Client: The target is a TatD family nuclease-associated radical SAM protein from Eubacteriales.

Target sequence: MEHEPSVDEVKEAFNKYNLDDYDEIVFCGYGEPLMRINELIDVAKFIKEKSSIKIRINTNGLSDLIHNKKTAILLKDVIDAVSISLNAPNKEAYNRVTQPKFGEKSFDYMLDFAKDCKKYIKEVAFSVVDEISPEEIEESKQLAKKLDIPLRVRHKN

Starting binder: MRVLSENAAFIFLYNREDGEILAIPFMSRPVTREEIERLAEELAEEYGTKPRVRIADLLPLSPEDR

This is the structural model for those sequences.
């Protein structure tokens, strides 16, 4: 039977490998890593004790809704980069495409999280997949530019 | 594979030179090797490499050896 790994199990896995063999560490998945924000911070601090390796989080940006508080400040000095899934250029498209479980407020909370991350984290970027229309890609670029957050357009294939 | 696990997350350790990605499970399952490899391919595309995926073995920490 499967179980969620404990922080100690994760740390023991790190002890088996030489971090100097790697260039970057990324928390990511189809699940949201910031669901486990406290465990993530604990593991990241453990990594930082052993190495200067860059640590990034790929996230849907809904951590403040998940935890019902401002969370970006908790990542300060622990996380080097955050990539936030923008996925759509506006609230209406975002709600249609992602059908967020937190409802219509999700897009604005995601944008606010991104702005907060800029206060505390060295690198903050948005990403979208190149399956949205060219007009939506351009609109996404304009939103990212307005917020002064770089946008990465990920190509399928 | 067709259905993605909405609860699965990983810590990927990435080597730019040979494209190795070591995957350490971080959030619970179910997840398949194909899902892990697809996530790794998305990450590796960012770096312009073809990924070579390894999955870390987790040690049991329970006194009941589970």
């Amino acid at each position: 039977m499967e179980h969620e790994p404990s922080v100690d199990e994760v740390k023991e896995a790190f002890n088996k490998y030489n971090l100097d063999d790697y260039d970057e560490i990324v928390f990511c998945g189809y699940g949201e890593p910031l669901m486990r924000i406290n465990e993530l911070i604990d593991v990241a601090k453990f990594i930082k004790e052993k190495s200067s390796i860059k640590i990034r989080i790929n996230t849907n940006g809904l951590s403040d809704l998940i935890h019902n508080k401002k969370t970006a400040i908790l990542l300060k000095d622990v996380i080097d980069a955050v990539s936030i899934s923008l996925n759509a250029p506006n609230k209406e498209a975002y709600n249609r495409v992602t059908q967020p479980k937190f409802g219509e407020k999700s897009f604005d909370y995601m944008l606010d999280f991104a702005k907060d991350c800029k206060k505390y984290i060295k690198e903050v970027a948005f990403s979208v997949v190149d399956e949205i229309s060219p007009e939506e890609i351009e609109e996404s670029k304009q939103l990212a530019k307005k917020l002064d957050i770089p946008l990465r357009v990920r190509h399928k294939n | 594979m067709r259905v993605l696990s909405e609860n699965a997350a990983f810590i990927f350790l990435y080597n730019r030179e040979d494209g190795e990605i070591l995957a350490i499970p971080f959030m619970s399952r179910p997840v398949t090797r194909e899902e892990i490899e697809r996530l790794a391919e998305e990450l590796a595309e960012e770096y312009g490499t073809k990924p070579r995926v390894r999955i870390a073995d987790l040690l049991p920490l329970s006194p009941e050896d589970r």

Consultant: All structures and binding effects here are computed estimates, untested by experiment.

Client: What does S28G/S62R do? Binder loop residue S28 grazes target H3, E4 and P5, while S62 has no steady contact.

Consultant: It is predicted to boost binding and becomes the current lead. G28 hydrogen-bonds through its backbone to target E4, perhaps helped by glycine's flexibility. R62 finds no steady partner.

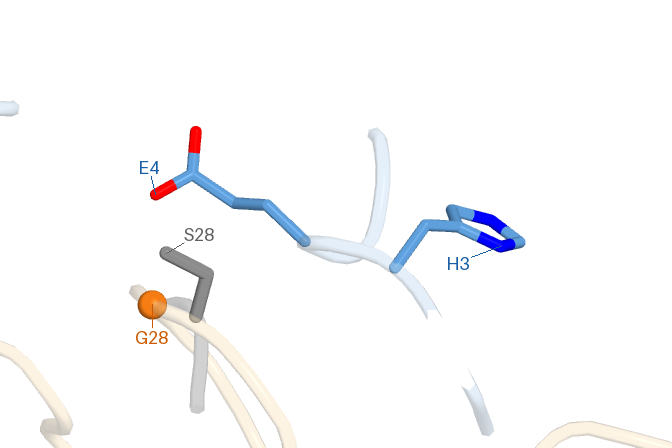
S28G near target H3 and E4, with old side chains gray, new ones orange and target residues blue. Only one of the repeated predictions is pictured each time, with dashes for its possible hydrogen bonds; the text follows the consensus of the predictions, so the two can differ.

Client: And A9V/Y14V/R16T? In the binder's first strand, A9 touches target P33 and Y14 pairs with the target's D23 and E24 backbone. R16, just beyond, contacts target D23.

Consultant: This candidate is a better predicted binder and takes over as the current lead. V9 also reaches target C28, V14 keeps the pairing, and T16 adds a hydrogen bond to target D23. Valine suits strands, which may contribute, but no mutation is isolated.

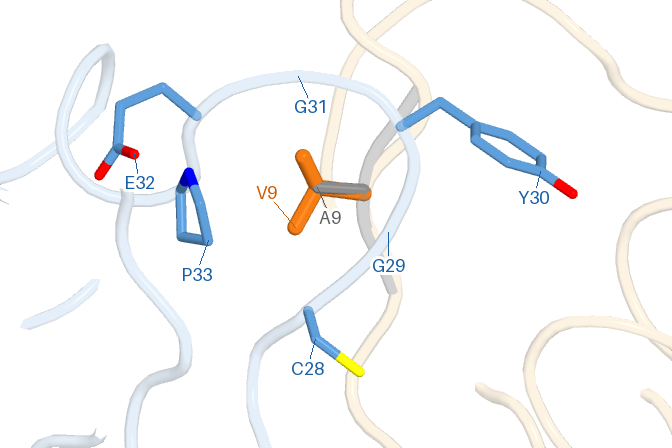
A9V beside target C28 through P33.

Client: What about L13V/N15I/E20A? L13 nestles against target F14, L19, Y22 and I25, N15 hydrogen-bonds to the target's D21 backbone, and E20 to its Y22.

Consultant: Predicted binding falls sharply. V13 retains only target Y22, while I15 and A20 lose their partners. The combined loss of packing and polar contacts may be responsible.

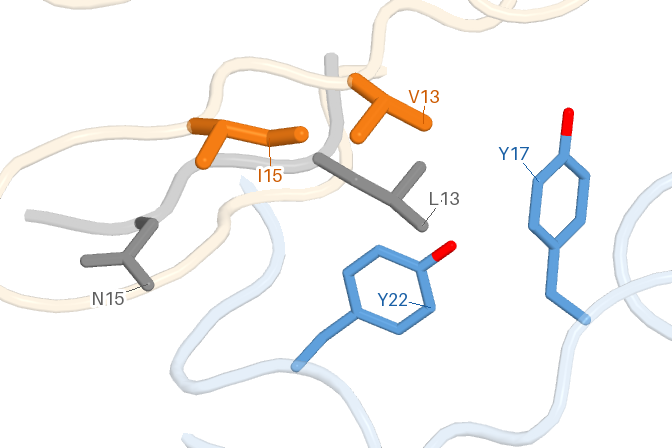
L13V and N15I near target Y17 and Y22, with the old binder overlaid on the new pose.

Client: How does L13D/E35D/L58Y fare? L13 occupies that same patch, helix residue E35 rests on target Y30, and loop residue L58 on target P5 and A13.

Consultant: It is a far poorer predicted binder, with a different pose. D13 hydrogen-bonds to target Y22, D35 only brushes target Y30, and Y58 loses contact. A charge probably suits that hydrophobic patch badly.

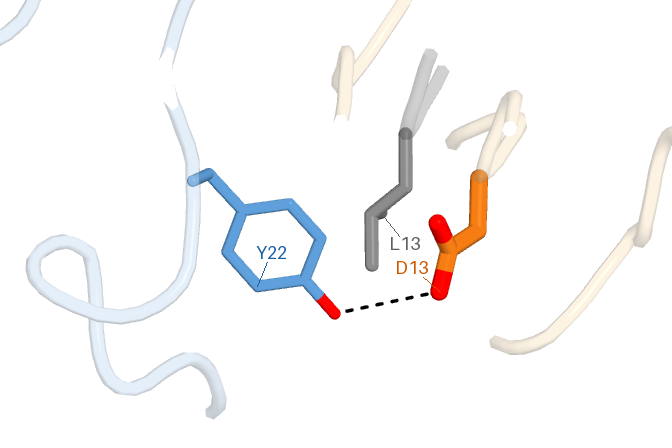
L13D near target Y22, with the old binder overlaid on the new pose.

Client: And F12I/R38E/E42R? F12 pairs with target V26 and covers C28. On the binder's helix, R38 grazes target Y30 and E42 forms a salt bridge with target R154.

Consultant: These are expected to hurt badly. E38 hydrogen-bonds to target Y30, but I12 loses the C28 packing and R42 puts a positive charge near target R154. Repulsion is a plausible contributor.

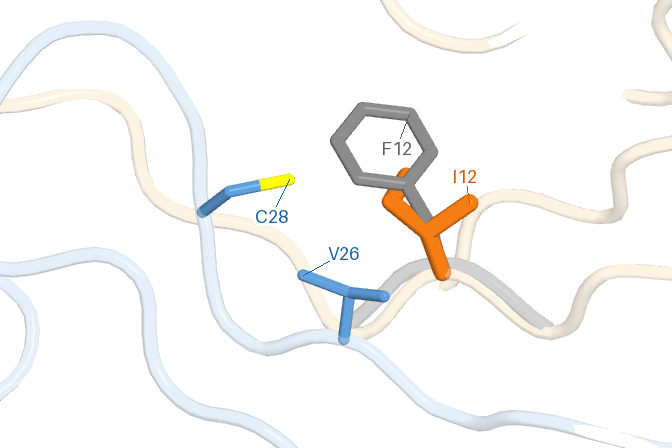
F12I beside target V26 and C28.

Client: What of I11L/F26Y/L43I? I11 touches target F14 and F27; F26 meets target F27, R36, E39 and L40; L43 contacts target V26 and C28.

Consultant: Predicted binding is about unchanged, so the current lead stays. L11 trades target F14 for I25, Y26 hydrogen-bonds to the target's R36 and L40 backbone, and I43 keeps only target V26. Gains and losses may cancel.

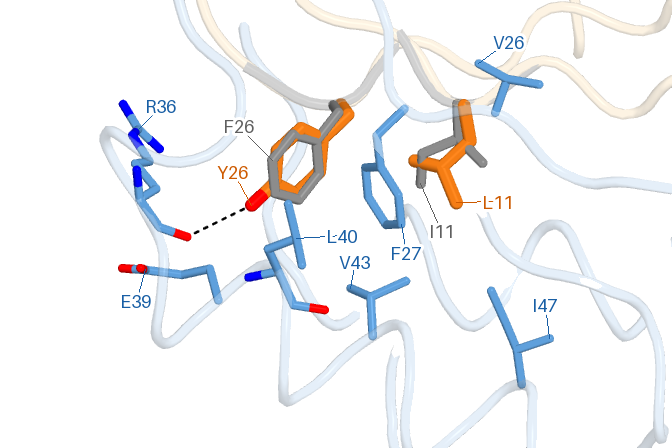
F26Y and I11L among target V26, F27, R36, E39 and L40.

Client: And V9L/A56M/L61H? V9 sits against target C28 and P33, A56 against target Y17, and L61 has no steady partner.

Consultant: The set is predicted to diminish binding. L9 leaves target C28 for E32, P33 and R36, M56 adds target A13, and H61 stays unengaged. The longer side chains may crowd their sites.

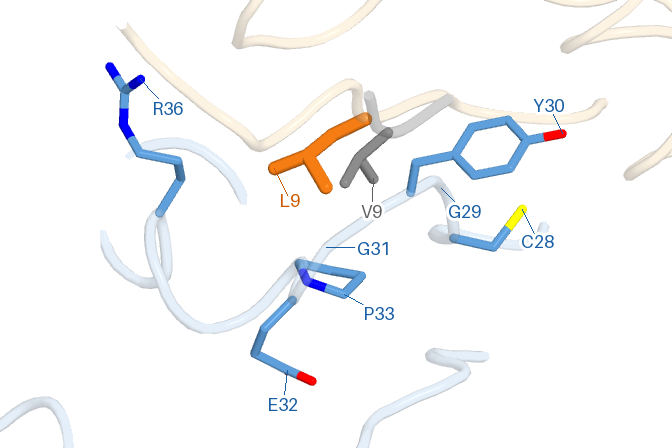
V9L near target C28 through P33, and R36.

Client: How about V3L/F12Y/R29K? V3 lacks steady contact, F12 covers target C28, and R29 skims target Y30.

Consultant: That makes a poorer predicted binder. L3 reaches target K101, Y12 keeps the old contacts, and K29 has none. Binder N7 loses its hydrogen bond to target E32, though the cause of the decline is unclear.

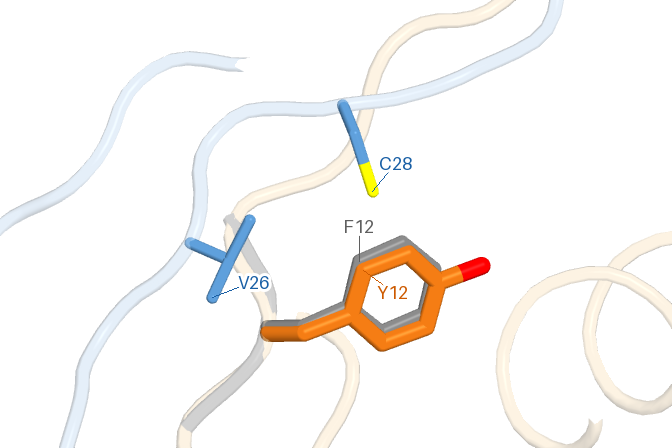
F12Y beside target V26 and C28.

Client: And G28D/E35K/A56M? G28 bonds to target E4, E35 lies on target Y30, and A56 on target Y17.

Consultant: They are expected to hurt. Those contacts survive, K35 adds a backbone bond to target Y30, and M56 spreads onto target A13 and K16. D28 may be repelled by target E4, though A56M is also common to two setbacks.

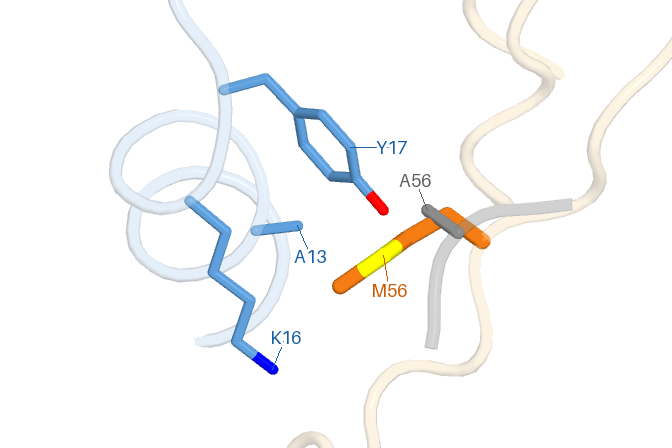
A56M beside target A13, K16 and Y17.

Client: What happens with L4P/L58Q/L59F? Of these loop residues, only L58 has steady contacts, with target P5 and A13.

Consultant: The result is a better predicted binder, now the current lead. Q58 lies against target A13 and K16, F59 covers target P5, E9 and A13, and P4 remains unengaged. The ring's broad packing plausibly helps.

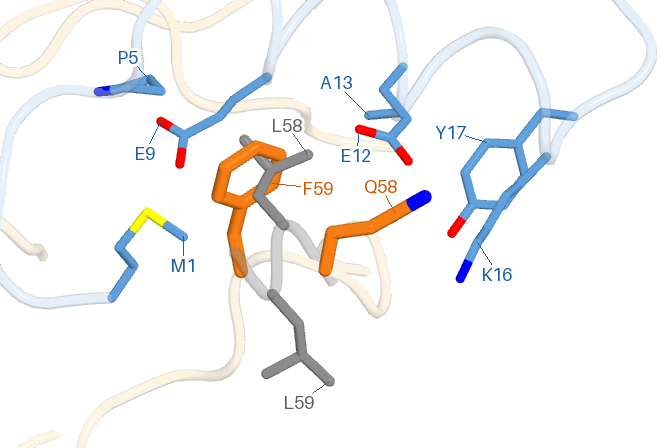
L58Q and L59F near target P5, E9, A13 and K16.

Client: And L39F/A56S/F59L? L39 contacts target G29 and Y30, A56 target Y17, and F59 target P5, E9 and A13.

Consultant: This combination is predicted to diminish binding. F39 keeps the same partners, S56 makes only glancing contact, and L59 loses its hold. That supports a role for F59 without isolating it.

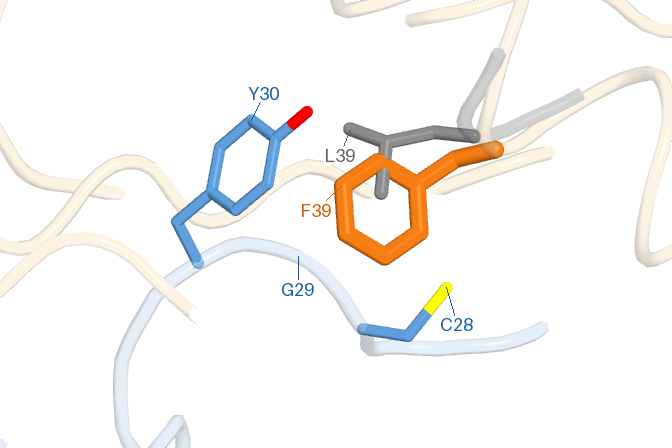
L39F beside target C28, G29 and Y30.

Client: What about F10M/L13A/L43I? F10 pairs with the target's C28 backbone, L13 fills the patch around target F14, and L43 touches target V26.

Consultant: They are expected to make little difference and are not kept. M10 preserves the pairing, A13 retains only target Y22, and I43 loosens. So lost bulk at binder position 13 probably doesn't explain the earlier large drops, shifting suspicion toward aspartate there and the accompanying mutations.

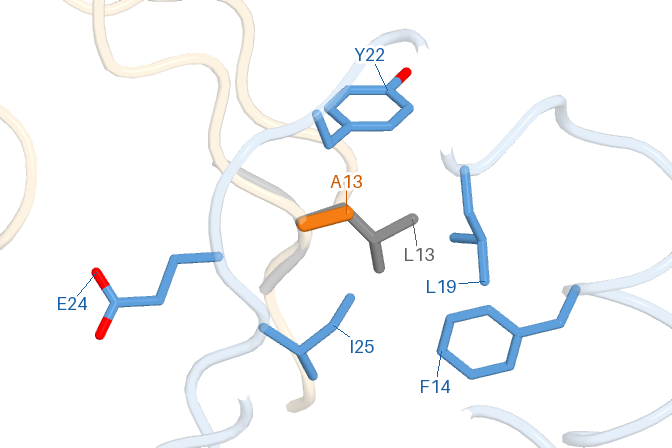
L13A near target F14, L19, Y22, E24 and I25.

Client: And E41D/L43F/R62Y? E41 grazes target N157, L43 meets target V26, and R62 now rests on target E2.

Consultant: It is a poorer predicted binder. F43 adds target C28, but D41 and Y62 have no steady partners. The ring may crowd the neighboring strand, or losing arginine beside an acid may matter.

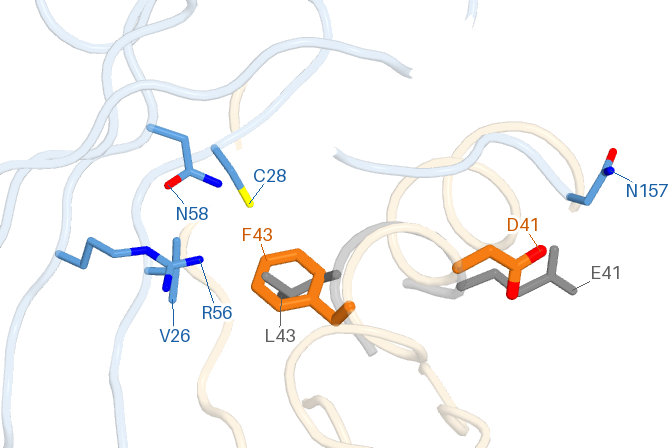
L43F and E41D near target V26, C28, R56, N58 and N157.

Client: How does E17M/R54A do? E17 just brushes target D23, and R54 target Y17 and Y22.

Consultant: Predicted binding holds about level, leaving the current lead in place. M17 remains marginal and A54 loses touch, suggesting that both positions are peripheral.

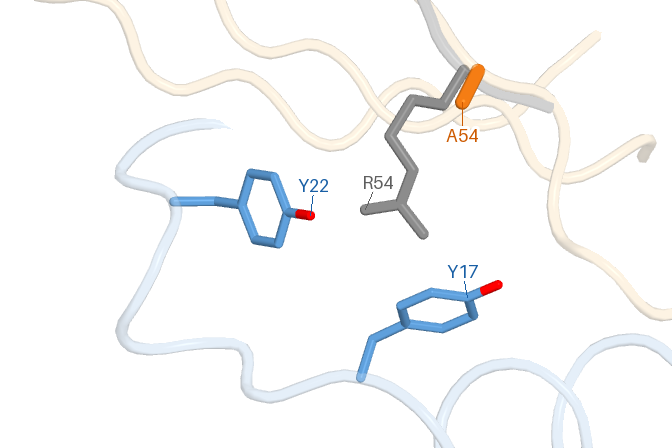
R54A near target Y17 and Y22.

Client: And P25L/E41S/D57W? P25 touches target P5, E41 skims target N157, and D57's backbone hydrogen-bonds to target Y17.

Consultant: The trio is expected to hurt. L25 and S41 keep similar contacts, but W57 loses the hydrogen bond, and binder F59 slips off target E9. Tryptophan may displace this loop.

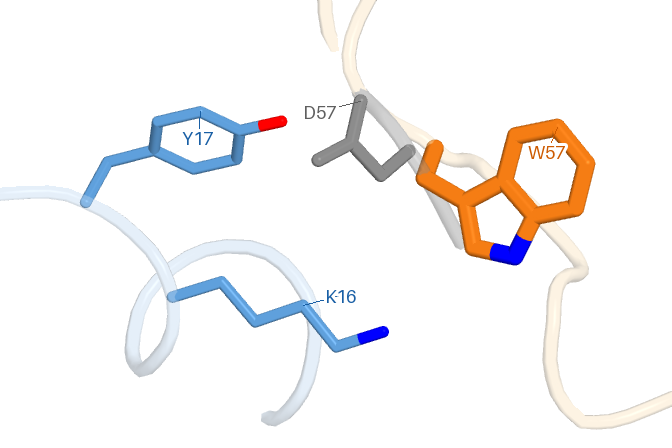
D57W near target K16 and Y17.

Client: What of E20G/E42D/E45M? E20 bonds to target Y22, E42 now only grazes target N157, and E45 leans on target H155.

Consultant: The predicted effect is negligible, so the current lead stands. G20 loses the bond, D42 has no partner, and M45 keeps target H155. E20 looks dispensable, pointing toward N15I in the earlier L13V/N15I/E20A drop.

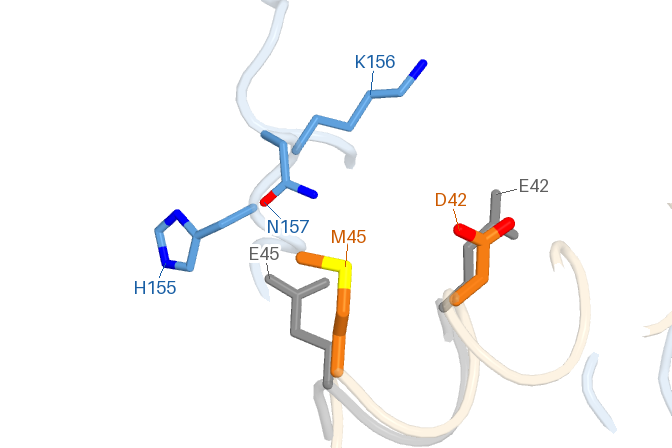
E45M and E42D near target H155, K156 and N157.

Client: And A8T/V14Y/P30V? A8 pairs with and packs against target Y30, V14 pairs with target D23 and E24, and P30 brushes target M1 and E2.

Consultant: These are predicted to diminish binding. T8 bonds to target Y30 and G31 but loses the packing, Y14 keeps the pairing, and V30 touches target M1. Binder Y47 stops packing on target E24, perhaps crowded by the restored tyrosine.

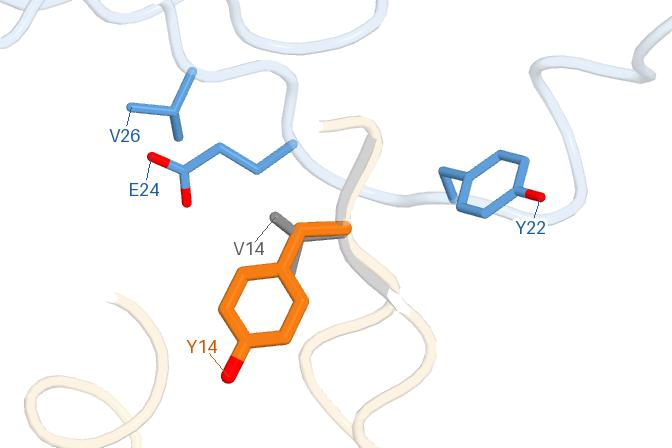
V14Y near target Y22, E24 and V26.

Client: Which design is best overall?

Consultant: The one combining L4P/A9V/Y14V/R16T/S28G/L58Q/L59F/S62R. It is a far better predicted binder than the start, with a confidently modelled interface.

Final binder: MRVPSENAVFIFLVNTEDGEILAIPFMGRPVTREEIERLAEELAEEYGTKPRVRIADQFPLRPEDR

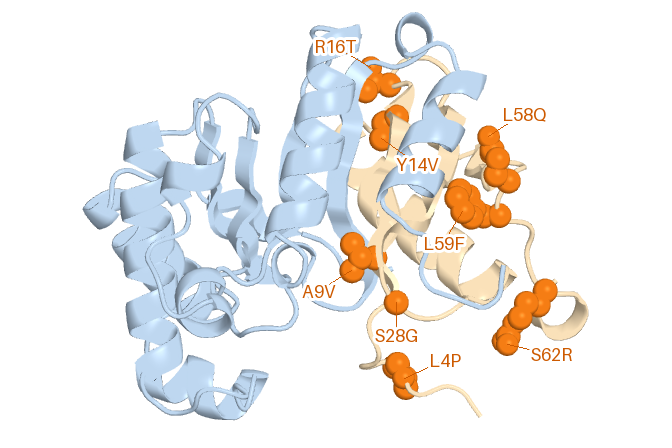
The final complex, with the target pale blue, the binder pale orange and changed side chains as orange spheres.

Client: What does this target want from a binder?

Consultant: The predictions favor a strand at binder positions 8 to 14 that pairs with the target backbone from D23 to Y30. They favor compact valines at 9 and 14, phenylalanine at 12, and hydrogen-bonding side chains at 15 and 16 near target D21 and D23. Nonpolar side chains at 11 and 13 and an aromatic at 26 cover the surface around target F14 and F27. Glycine suits 28, and phenylalanine at 59 covers target P5, E9 and A13.

They disfavor aspartate at 13 or 28, positive charge at 42, and added bulk at 9, 43, 56 or 57. Since the mutations came in groups, each of these preferences is an inference.